# A minibinder against dethiobiotin synthetase BioD

An isoleucine on a surface loop marks this site on ATP-dependent dethiobiotin synthetase BioD from Pirellulaceae, an enzyme of biotin synthesis. The binder is an 87-residue helical miniprotein. All structures and binding outcomes here are computer predictions, not measurements.

Target sequence: MKLTFVSGTGTDVGKTYVTAQLALSLARRGVRAGVYKPVASGCIGTDTNSSERISSDADQLTAALQRPVDPDLICPQRFLAPLAPDEAARQEGRRVDPDLLFEGAKRWATECEHLLVEGAGGLFSPIADELLNLDLFLKLRTDPEFETELVLVAPNRLGVIHETLATVRAAIAQSAAIDRIYLTATQPQSDQSGQTNAAQLRHWLPEQKIVTVDWNGTVE

Starting binder: MKEEEVKKIEEIAEEVEEVLPEEDKEEFREVMEEVMEIFEEVDDEDVELVRKYLYGHLTNLYSGIMNVKQLRKVVRRLKRVMEKKRQ

This is the structural model for those sequences.
Amino acid sequence: MKLTFVSGTGTDVGKTYVTAQLALSLARRGVRAGVYKPVASGCIGTDTNSSERISSDADQLTAALQRPVDPDLICPQRFLAPLAPDEAARQEGRRVDPDLLFEGAKRWATECEHLLVEGAGGLFSPIADELLNLDLFLKLRTDPEFETELVLVAPNRLGVIHETLATVRAAIAQSAAIDRIYLTATQPQSDQSGQTNAAQLRHWLPEQKIVTVDWNGTVE
Amino acid sequence: MKEEEVKKIEEIAEEVEEVLPEEDKEEFREVMEEVMEIFEEVDDEDVELVRKYLYGHLTNLYSGIMNVKQLRKVVRRLKRVMEKKRQ
């Protein structure tokens, strides 16, 4: 099964939008896509039943599949506080289940041909106690069931050059090559840097595939 | 606070309405009335989270990822969850 891990340089960089658009693109090409959010925080709901908790990211991914799928297959771990998942879980007296992060992806093996996995926060953000998003990707990459790729979403605004270079270089140091970077508009009107960031990133990362995504643009 | 968050919703809703097919505009306006009912009842501590949630779905409607009937379902589910939270 093909697996695309969609990570970011940080929070609110466009990961959910890129993931949703990739799912639509796969469907247009006749590929049965899956979408998986291993853990979500900042959910809306009550303490009494976590399966009823609303995740904005999970709901957007669900809409992009355009077919009915079990919500627990899409996002099995949901926490209320708008914090990193490990801290959000601790505030509820719980822990992110690290084995379920991985096993939740394997549950898709009979449900799709290409799984899109959306990380929580940036590539080097905690996703569970003592576990970064990168560590989850590396574990998925070692599983022979998956043919993996790692995608980085970066926000096309002032500061993106530093954030992207730091993330890419740190990932290389951990033997995790970035297969491509999506440089995403984060608002309808870009700041002045938004006109030059792509060229600057290509200058500093000449071997790196970089794809620009306009506000509400399609992603292939 | 609440007024500023509601204004953000109203602004994106205007943009969405402009791009919708004429046959969907009345249903969209009805859904937006339900959205405003949610904001009338939401506690101040939840306002920003609810606005972010709804703004994301309105952006998806603008970009064609979802349609007005799907938005109505999202809004009604949110309303039900918010009612349970207040009990």
């Amino acid at each position: 099964m093909k697996l695309t891990f969609v990570s970011g340089t940080g929070t609110d960089v466009g990961k959910t939008y890129v993931t949703a658009q990739l799912a639509l693109s796969l469907a247009r090409r006749g590929v049965r896509a899956g979408v998986y959010k291993p853990v979500a925080s900042g959910c809306i709901g009550t303490d009494t039943n976590s399966s009823e908790r609303i995740s904005s990211d999970a709901d957007q991914l669900t809409a992009a599949l355009q077919r009915p799928v079990d919500p627990d297959l899409i996002c099995p771990q949901r926490f209320l506080a708008p914090l990193a998942p490990d801290e959000a879980a601790r505030q509820e007296g719980r822990r992110v289940d690290p084995d379920l992060l991985f096993e939740g992806a394997k549950r898709w093996a009979t449900e799709c041909e290409h799984l899109l996995v959306e990380g929580a926060g940036g590539l080097f953000s905690p996703i569970a106690d003592e576990l970064l998003n990168l560590d989850l990707f590396l574990k998925l990459r070692t599983d022979p069931e998956f043919e993996t790729e790692l995608v980085l979403v970066a926000p096309n605004r002032l500061g993106v050059i530093h954030e992207t270079l730091a993330t890419v270089r740190a990932a290389i140091a951990q033997s995790a090559a970035i297969d491509r970077i999506y440089l995403t508009a984060t608002q309808p009107q870009s700041d002045q840097s938004g006109q030059t960031n792509a060229a600057q990133l290509r200058h500093w990362l000449p071997e790196q595939k970089i794809v620009t995504v306009d506000w509400n643009g399609t992603v292939e | 606070m609440k007024e500023e968050e509601v204004k953000k919703i109203e602004e994106i809703a205007e943009e969405v309405e402009e791009v919708l097919p004429e046959e969907d505009k009345e249903e969209f306006r009805e859904v937006m009335e339900e959205v405003m009912e949610i904001f009338e009842e939401v506690d101040d501590e939840d306002v920003e989270l609810v606005r972010k949630y709804l703004y994301g779905h309105l952006t998806n409607l603008y970009s064609g990822i979802m349609n007005v009937k799907q938005l109505r379902k999202v809004v009604r589910r949110l309303k039900r969850v918010m009612e349970k939270k207040r009990q």

That isoleucine is target Ile44. Together with target Ile54, it forms a hydrophobic patch under binder helices 3 and 4, beside target Asp59. Further along, the binder reaches target Gln60, Leu24, Ala64 and Asn216. Each candidate is compared with the working design, the best one so far, and mutations always refer to the binder.

## The isoleucine patch

The first candidate is Leu49→Glu + Tyr53→Asn + Leu78→Tyr. All three original residues touch target Ile44, and Tyr53 also hydrogen-bonds to target Asp59. Adding these mutations should leave binding about the same, so they are not kept. Glu49 still meets target Ile44, Asn53 makes a backbone hydrogen bond with target Ser56, and Tyr78 lies against target Ile54. New contacts may offset those lost.

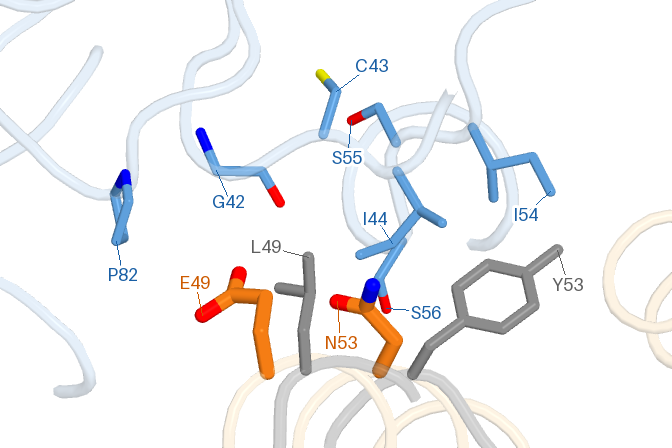
Tyr53→Asn and Leu49→Glu near target Ile44, Ile54 and Ser56, with old side chains in gray, new ones in orange and target residues in blue. Each close-up shows one of several predicted models, with close polar atoms joined by dashes; the text goes by what most predictions agree on, which may be fewer bonds.

## The edge around Trp215 and Asn216

Ile12→Lys alters a helix 1 residue with no lasting target contact. For this variant, the predicted affinity improves, and it becomes the working design. Lys12 hydrogen-bonds to target Asn216, while binder Glu15 gains hydrogen bonds to target Trp215 and Asn216. The long, polar side chain probably helps helix 1 engage this edge.

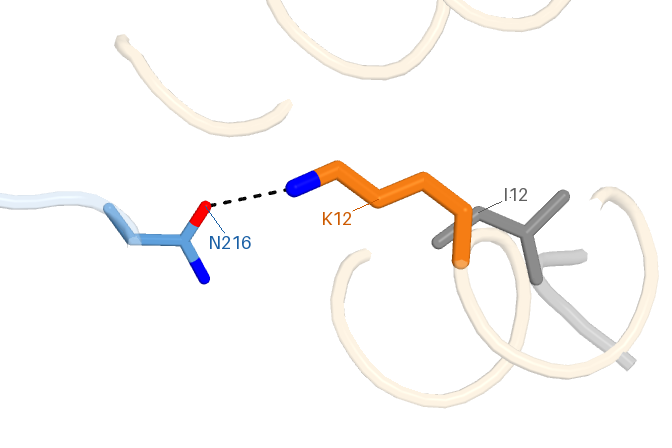
Ile12→Lys beside target Asn216.

Next comes Glu15→Phe + Tyr62→Phe + Gly64→Ser. Glu15 holds those new hydrogen bonds, Tyr62 rests on target Asn216, and Gly64 grazes target Gln66. The modelled grip on the target loosens. Phe15 touches target Pro188 instead, Phe62 stays on target Asn216, and Ser64 has no regular partner. Binder Lys12 also loses its hydrogen bond, so the loss of polar contacts from helix 1 is a plausible cause.

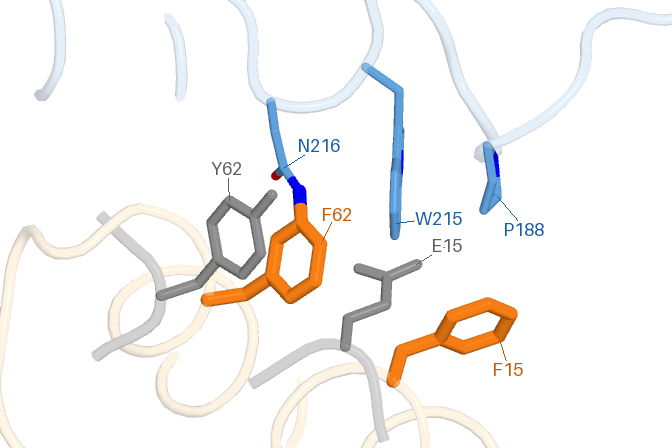
Glu15→Phe and Tyr62→Phe with target Pro188, Trp215 and Asn216.

Tyr53→Trp + Asn60→Gln + Tyr62→Asp + Ile65→Pro spans the site. Tyr53 covers the isoleucine patch, Asn60 brushes target Gln60 and Ala63, Tyr62 meets target Asn216, and Ile65 contacts target Leu24, Ala63 and Ala64. Under these mutations, computed affinity moves sharply downward. Trp53 and Pro65 keep most of the old contacts, and binder Gln60 hydrogen-bonds to target Gln60. However, Asp62 hardly reaches target Asn216, and binder Lys12 and Glu15 lose their hydrogen bonds. No single mutation can be blamed.

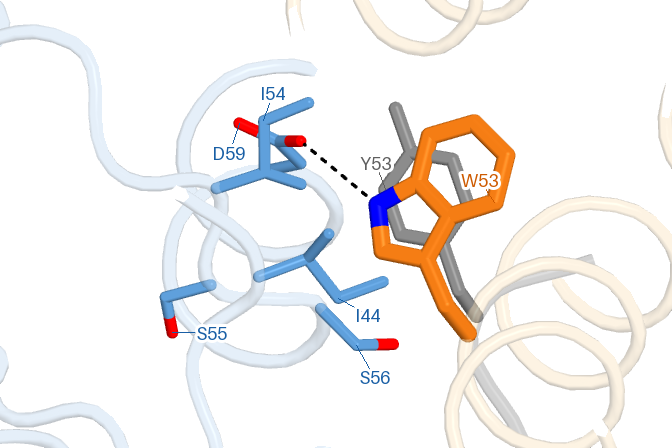
Tyr53→Trp among target Ile44, Ile54, Ser56 and Asp59.

In Glu15→Leu + Tyr55→Trp + Leu78→His, the outgoing residues are the hydrogen-bonding Glu15, a tyrosine that skims target Trp215, and a leucine on target Ile44. The combination is predicted to compromise affinity severely. Trp55 settles against target Trp215, but Leu15 finds no partner, His78 only grazes the isoleucines, and binder Tyr53 slips off target Ile44. Weakening both ends of the interface probably outweighs the aromatic contact.

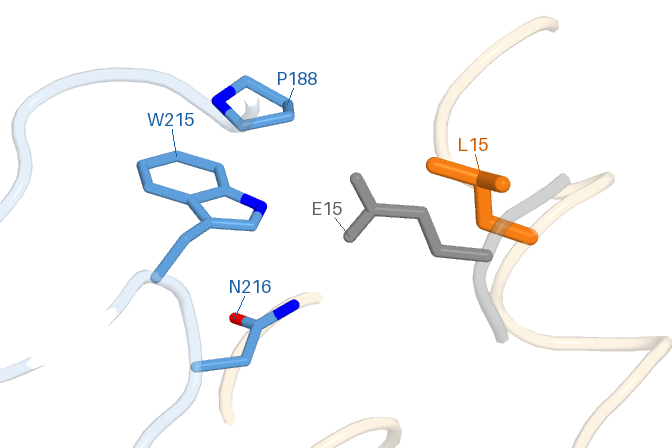
Glu15→Leu near target Pro188, Trp215 and Asn216.

## Asp59, Gln60 and their surroundings

Arg77→Tyr replaces a residue that lies against target Ile54 and forms a salt bridge with target Asp59. The substitution enhances predicted affinity and is carried forward. Tyr77 retains the Ile54 contact without the salt bridge, and binder Tyr53 loses touch with target Ile44. The contacts do not explain the gain.

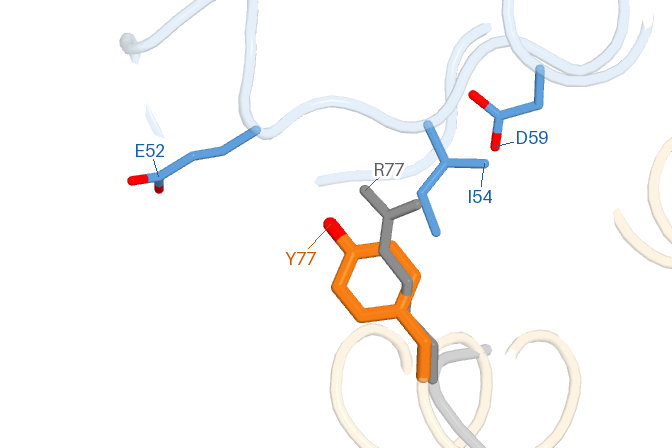
Arg77→Tyr with target Glu52, Ile54 and Asp59.

The next candidate is Lys12→Leu + Val50→Asn + Gly56→Asn + Tyr62→Gln. Lys12 and Tyr62 both engage target Asn216, while Val50 and Gly56 lightly touch target Ile44 and Gln60, respectively. Adding these mutations should make binding much weaker. No reliable bound arrangement emerges, so new contacts cannot be described or the cause assigned.

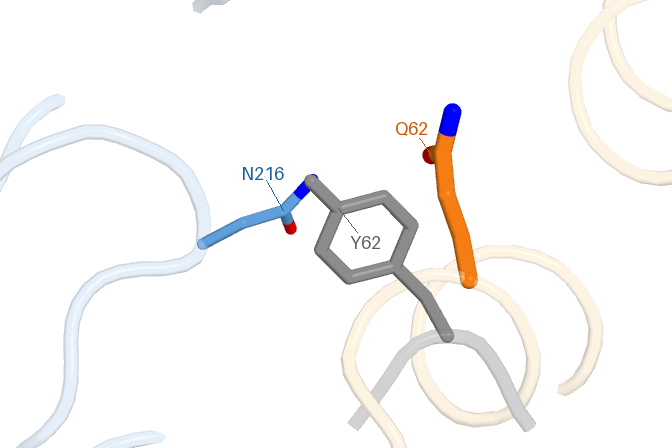
Tyr62→Gln with target Asn216.

Asn60→Ser + Ser63→Gly + Tyr77→Arg shortens two side chains and restores the arginine. Beforehand, Asn60 just reaches target Gln60 and Ala63, Ser63 hydrogen-bonds to target Gln21, and Tyr77 rests on target Ile54. For this variant, computed affinity improves, and all three mutations enter the working design. Ser60 hydrogen-bonds to target Gln60, Gly63 bonds to target Gln21 through its backbone, and Arg77 recovers its salt bridge, though it also sits near the like-charged target Arg78. Smaller residues may let helix 3 seat more closely, but no mutation's share is isolated.

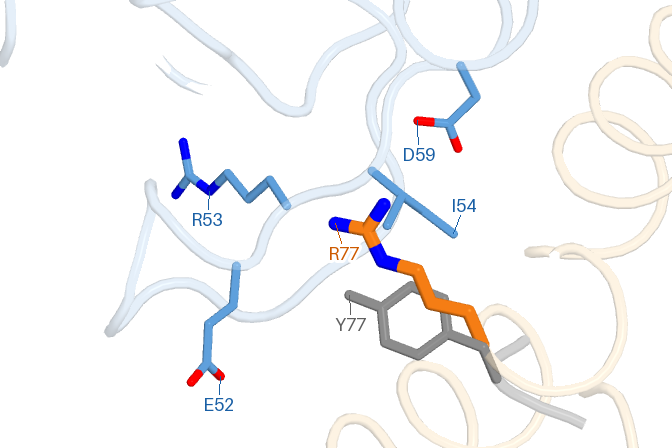
Tyr77→Arg with target Glu52, Arg53, Ile54 and Asp59.

Tyr53→Leu changes the residue that spans target Ile44, Ile54, Ser55 and Ser56 and hydrogen-bonds to target Asp59. The variant's predicted grip loosens, and the tyrosine stays. Leu53 still touches both isoleucines, but binder His57 takes over the bond to target Asp59. Tyrosine's combination of ring and hydroxyl probably suits this mixed surface, although the neutral result with Asn53 suggests that accompanying mutations can compensate.

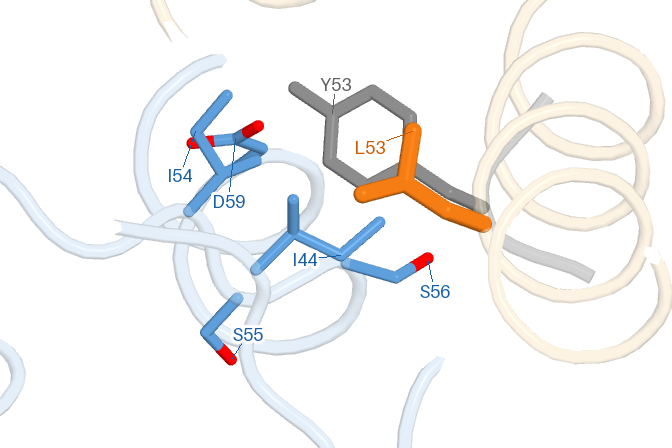
Tyr53→Leu among target Ile44, Ile54, Ser56 and Asp59.

## The helical face from Tyr17 to Ala64

Tyr53→Phe + Ile65→Leu + Met66→Ile + Lys84→Glu changes the same tyrosine and three other contact residues. Ile65 nestles among target Tyr17, Ala20, Gln21, Leu24, Ala63 and Ala64, Met66 touches target Ala63, and Lys84 pairs with target Glu52. Under these mutations, modelled affinity drops steeply. Phe53 cannot hydrogen-bond to target Asp59, Leu65 retains only target Leu24 and Ala64, Ile66 makes faint contact, and the charge reversal removes the salt bridge. The chemically mild swaps may add to the cost of that reversal.

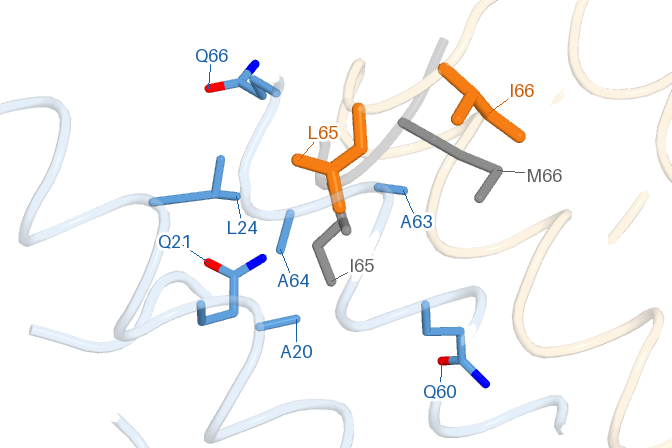
Ile65→Leu and Met66→Ile near target Ala20, Gln21, Leu24, Ala63 and Ala64.

Ser60→Glu replaces the serine that hydrogen-bonds to target Gln60. The mutation is predicted to compromise affinity heavily. Glu60 touches the glutamine without that bond, and binder Gly63 loses its bond to target Gln21. A long side chain probably crowds this spot, which also fits the earlier candidate with glutamine here, and the negative charge may add a penalty.

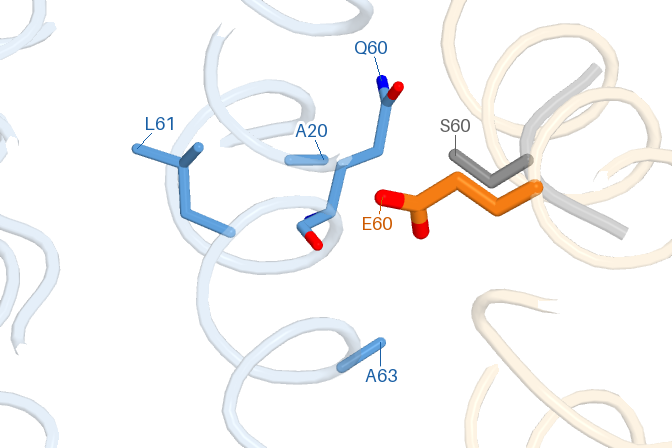
Ser60→Glu among target Ala20, Gln60, Leu61 and Ala63.

Gly63→Tyr adds a ring where the binder backbone hydrogen-bonds to target Gln21. The substitution greatly reduces computed affinity. Tyr63 hydrogen-bonds to target Tyr17 and the backbone of target Asn216, but the Gln21 bond disappears, as does that between binder Ser60 and target Gln60. Binder Glu48 also approaches the like-charged target Asp12. The bulky ring appears to displace the binder despite making contacts of its own.

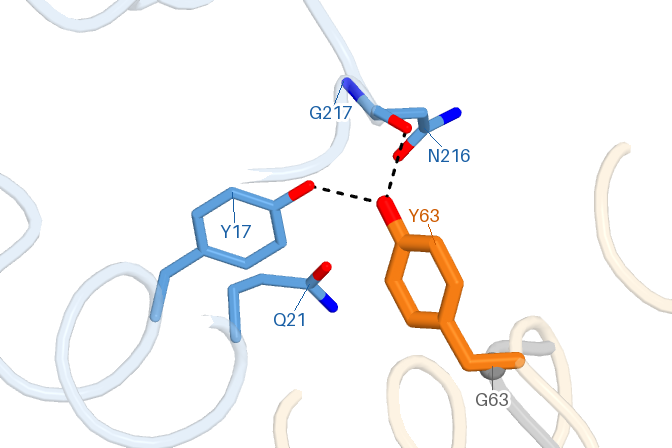
Gly63→Tyr with target Tyr17, Gln21 and Asn216, the old binder superimposed on the new pose.

In Lys52→Glu + Tyr55→Leu + Thr59→Asp + Lys84→Gly, Lys52 and Tyr55 start in light contact with target Ser56 and Trp215, respectively. Thr59 rests on target Tyr17, and Lys84 pairs with target Glu52. Adding these mutations should make binding far weaker. Leu55 loses contact, the other new residues only skim the target, and the salt bridge is gone. The shift toward negative charge probably suits this acidic site poorly.

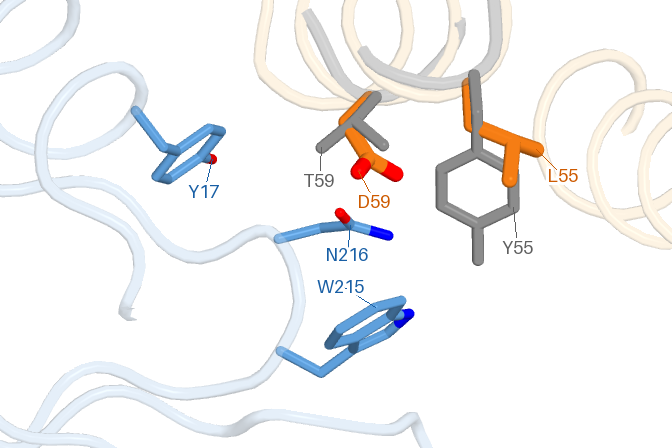
Thr59→Asp and Tyr55→Leu near target Tyr17, Trp215 and Asn216.

## Contacts beside Asp59 and Asn216

Glu5→Phe + Ile9→Val + His57→Leu + Val74→Leu alters only one residue with steady target contacts: His57, which lies against target Ser56 and Gln60. For this variant, predicted affinity improves, making it the working design. Leu57 lightly touches target Asp59 and Gln60, Leu74 reaches target Asp59, and binder Lys85 gains contact with target Thr46. Phe5 and Val9 stay clear of the target. Better packing around the aspartate may help, as may changes within the binder's fold.

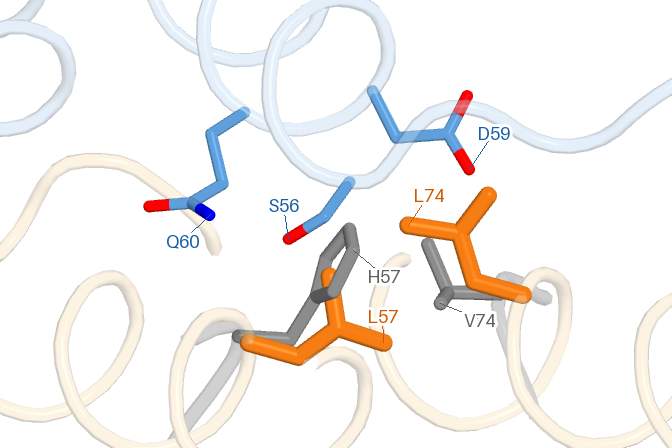
His57→Leu and Val74→Leu with target Ser56, Asp59 and Gln60.

Tyr62→Val shrinks the residue resting on target Asn216. The modelled grip neither tightens nor loosens appreciably, and the tyrosine is retained. Val62 keeps the contact, and binder Glu15 gains a hydrogen bond to the same asparagine, suggesting that a ring is unnecessary here.

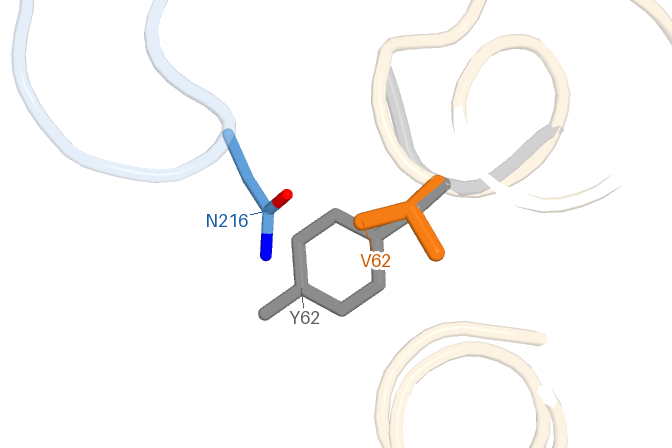
Tyr62→Val beside target Asn216.

## What the target wants

The best design carries Glu5→Phe + Ile9→Val + Ile12→Lys + His57→Leu + Asn60→Ser + Ser63→Gly + Val74→Leu. It has a confidently modelled interface and is predicted to bind far better than the starting binder.

Final binder: MKEEFVKKVEEKAEEVEEVLPEEDKEEFREVMEEVMEIFEEVDDEDVELVRKYLYGLLTSLYGGIMNVKQLRKLVRRLKRVMEKKRQ

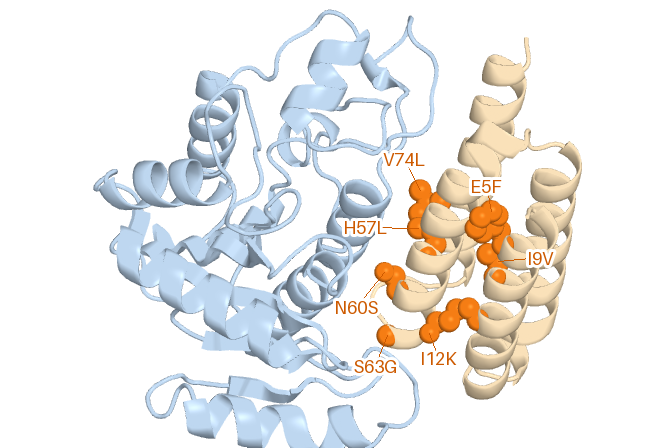
The final complex, with the target in pale blue, the binder in pale orange and side chains that differ from the start as orange spheres.

The predictions favor hydrophobic cover for target Ile44 and Ile54, supplied by binder Leu49, Tyr53, Leu78 and Val81, with Tyr53 also hydrogen-bonding to target Asp59. Binder Ile65 provides a second nonpolar anchor near target Leu24 and Ala64. Small residues at binder positions 60 and 63 allow hydrogen bonds to target Gln60 and Gln21.

Binder Lys52, Arg77 and Lys84 pair with target Asp12, Asp59 and Glu52, respectively, although position 77 also accepts tyrosine. Lysine is favored over isoleucine at binder position 12, even though its bond to target Asn216 does not persist in the final model, and position 62 tolerates valine.

The clearest changes to avoid are glutamate at binder position 60, tyrosine at 63 and leucine at 53. On weaker evidence from combined mutations, the predictions also disfavor nonpolar replacements for binder Glu15 and acidic residues in place of binder Lys52, Thr59 or Lys84.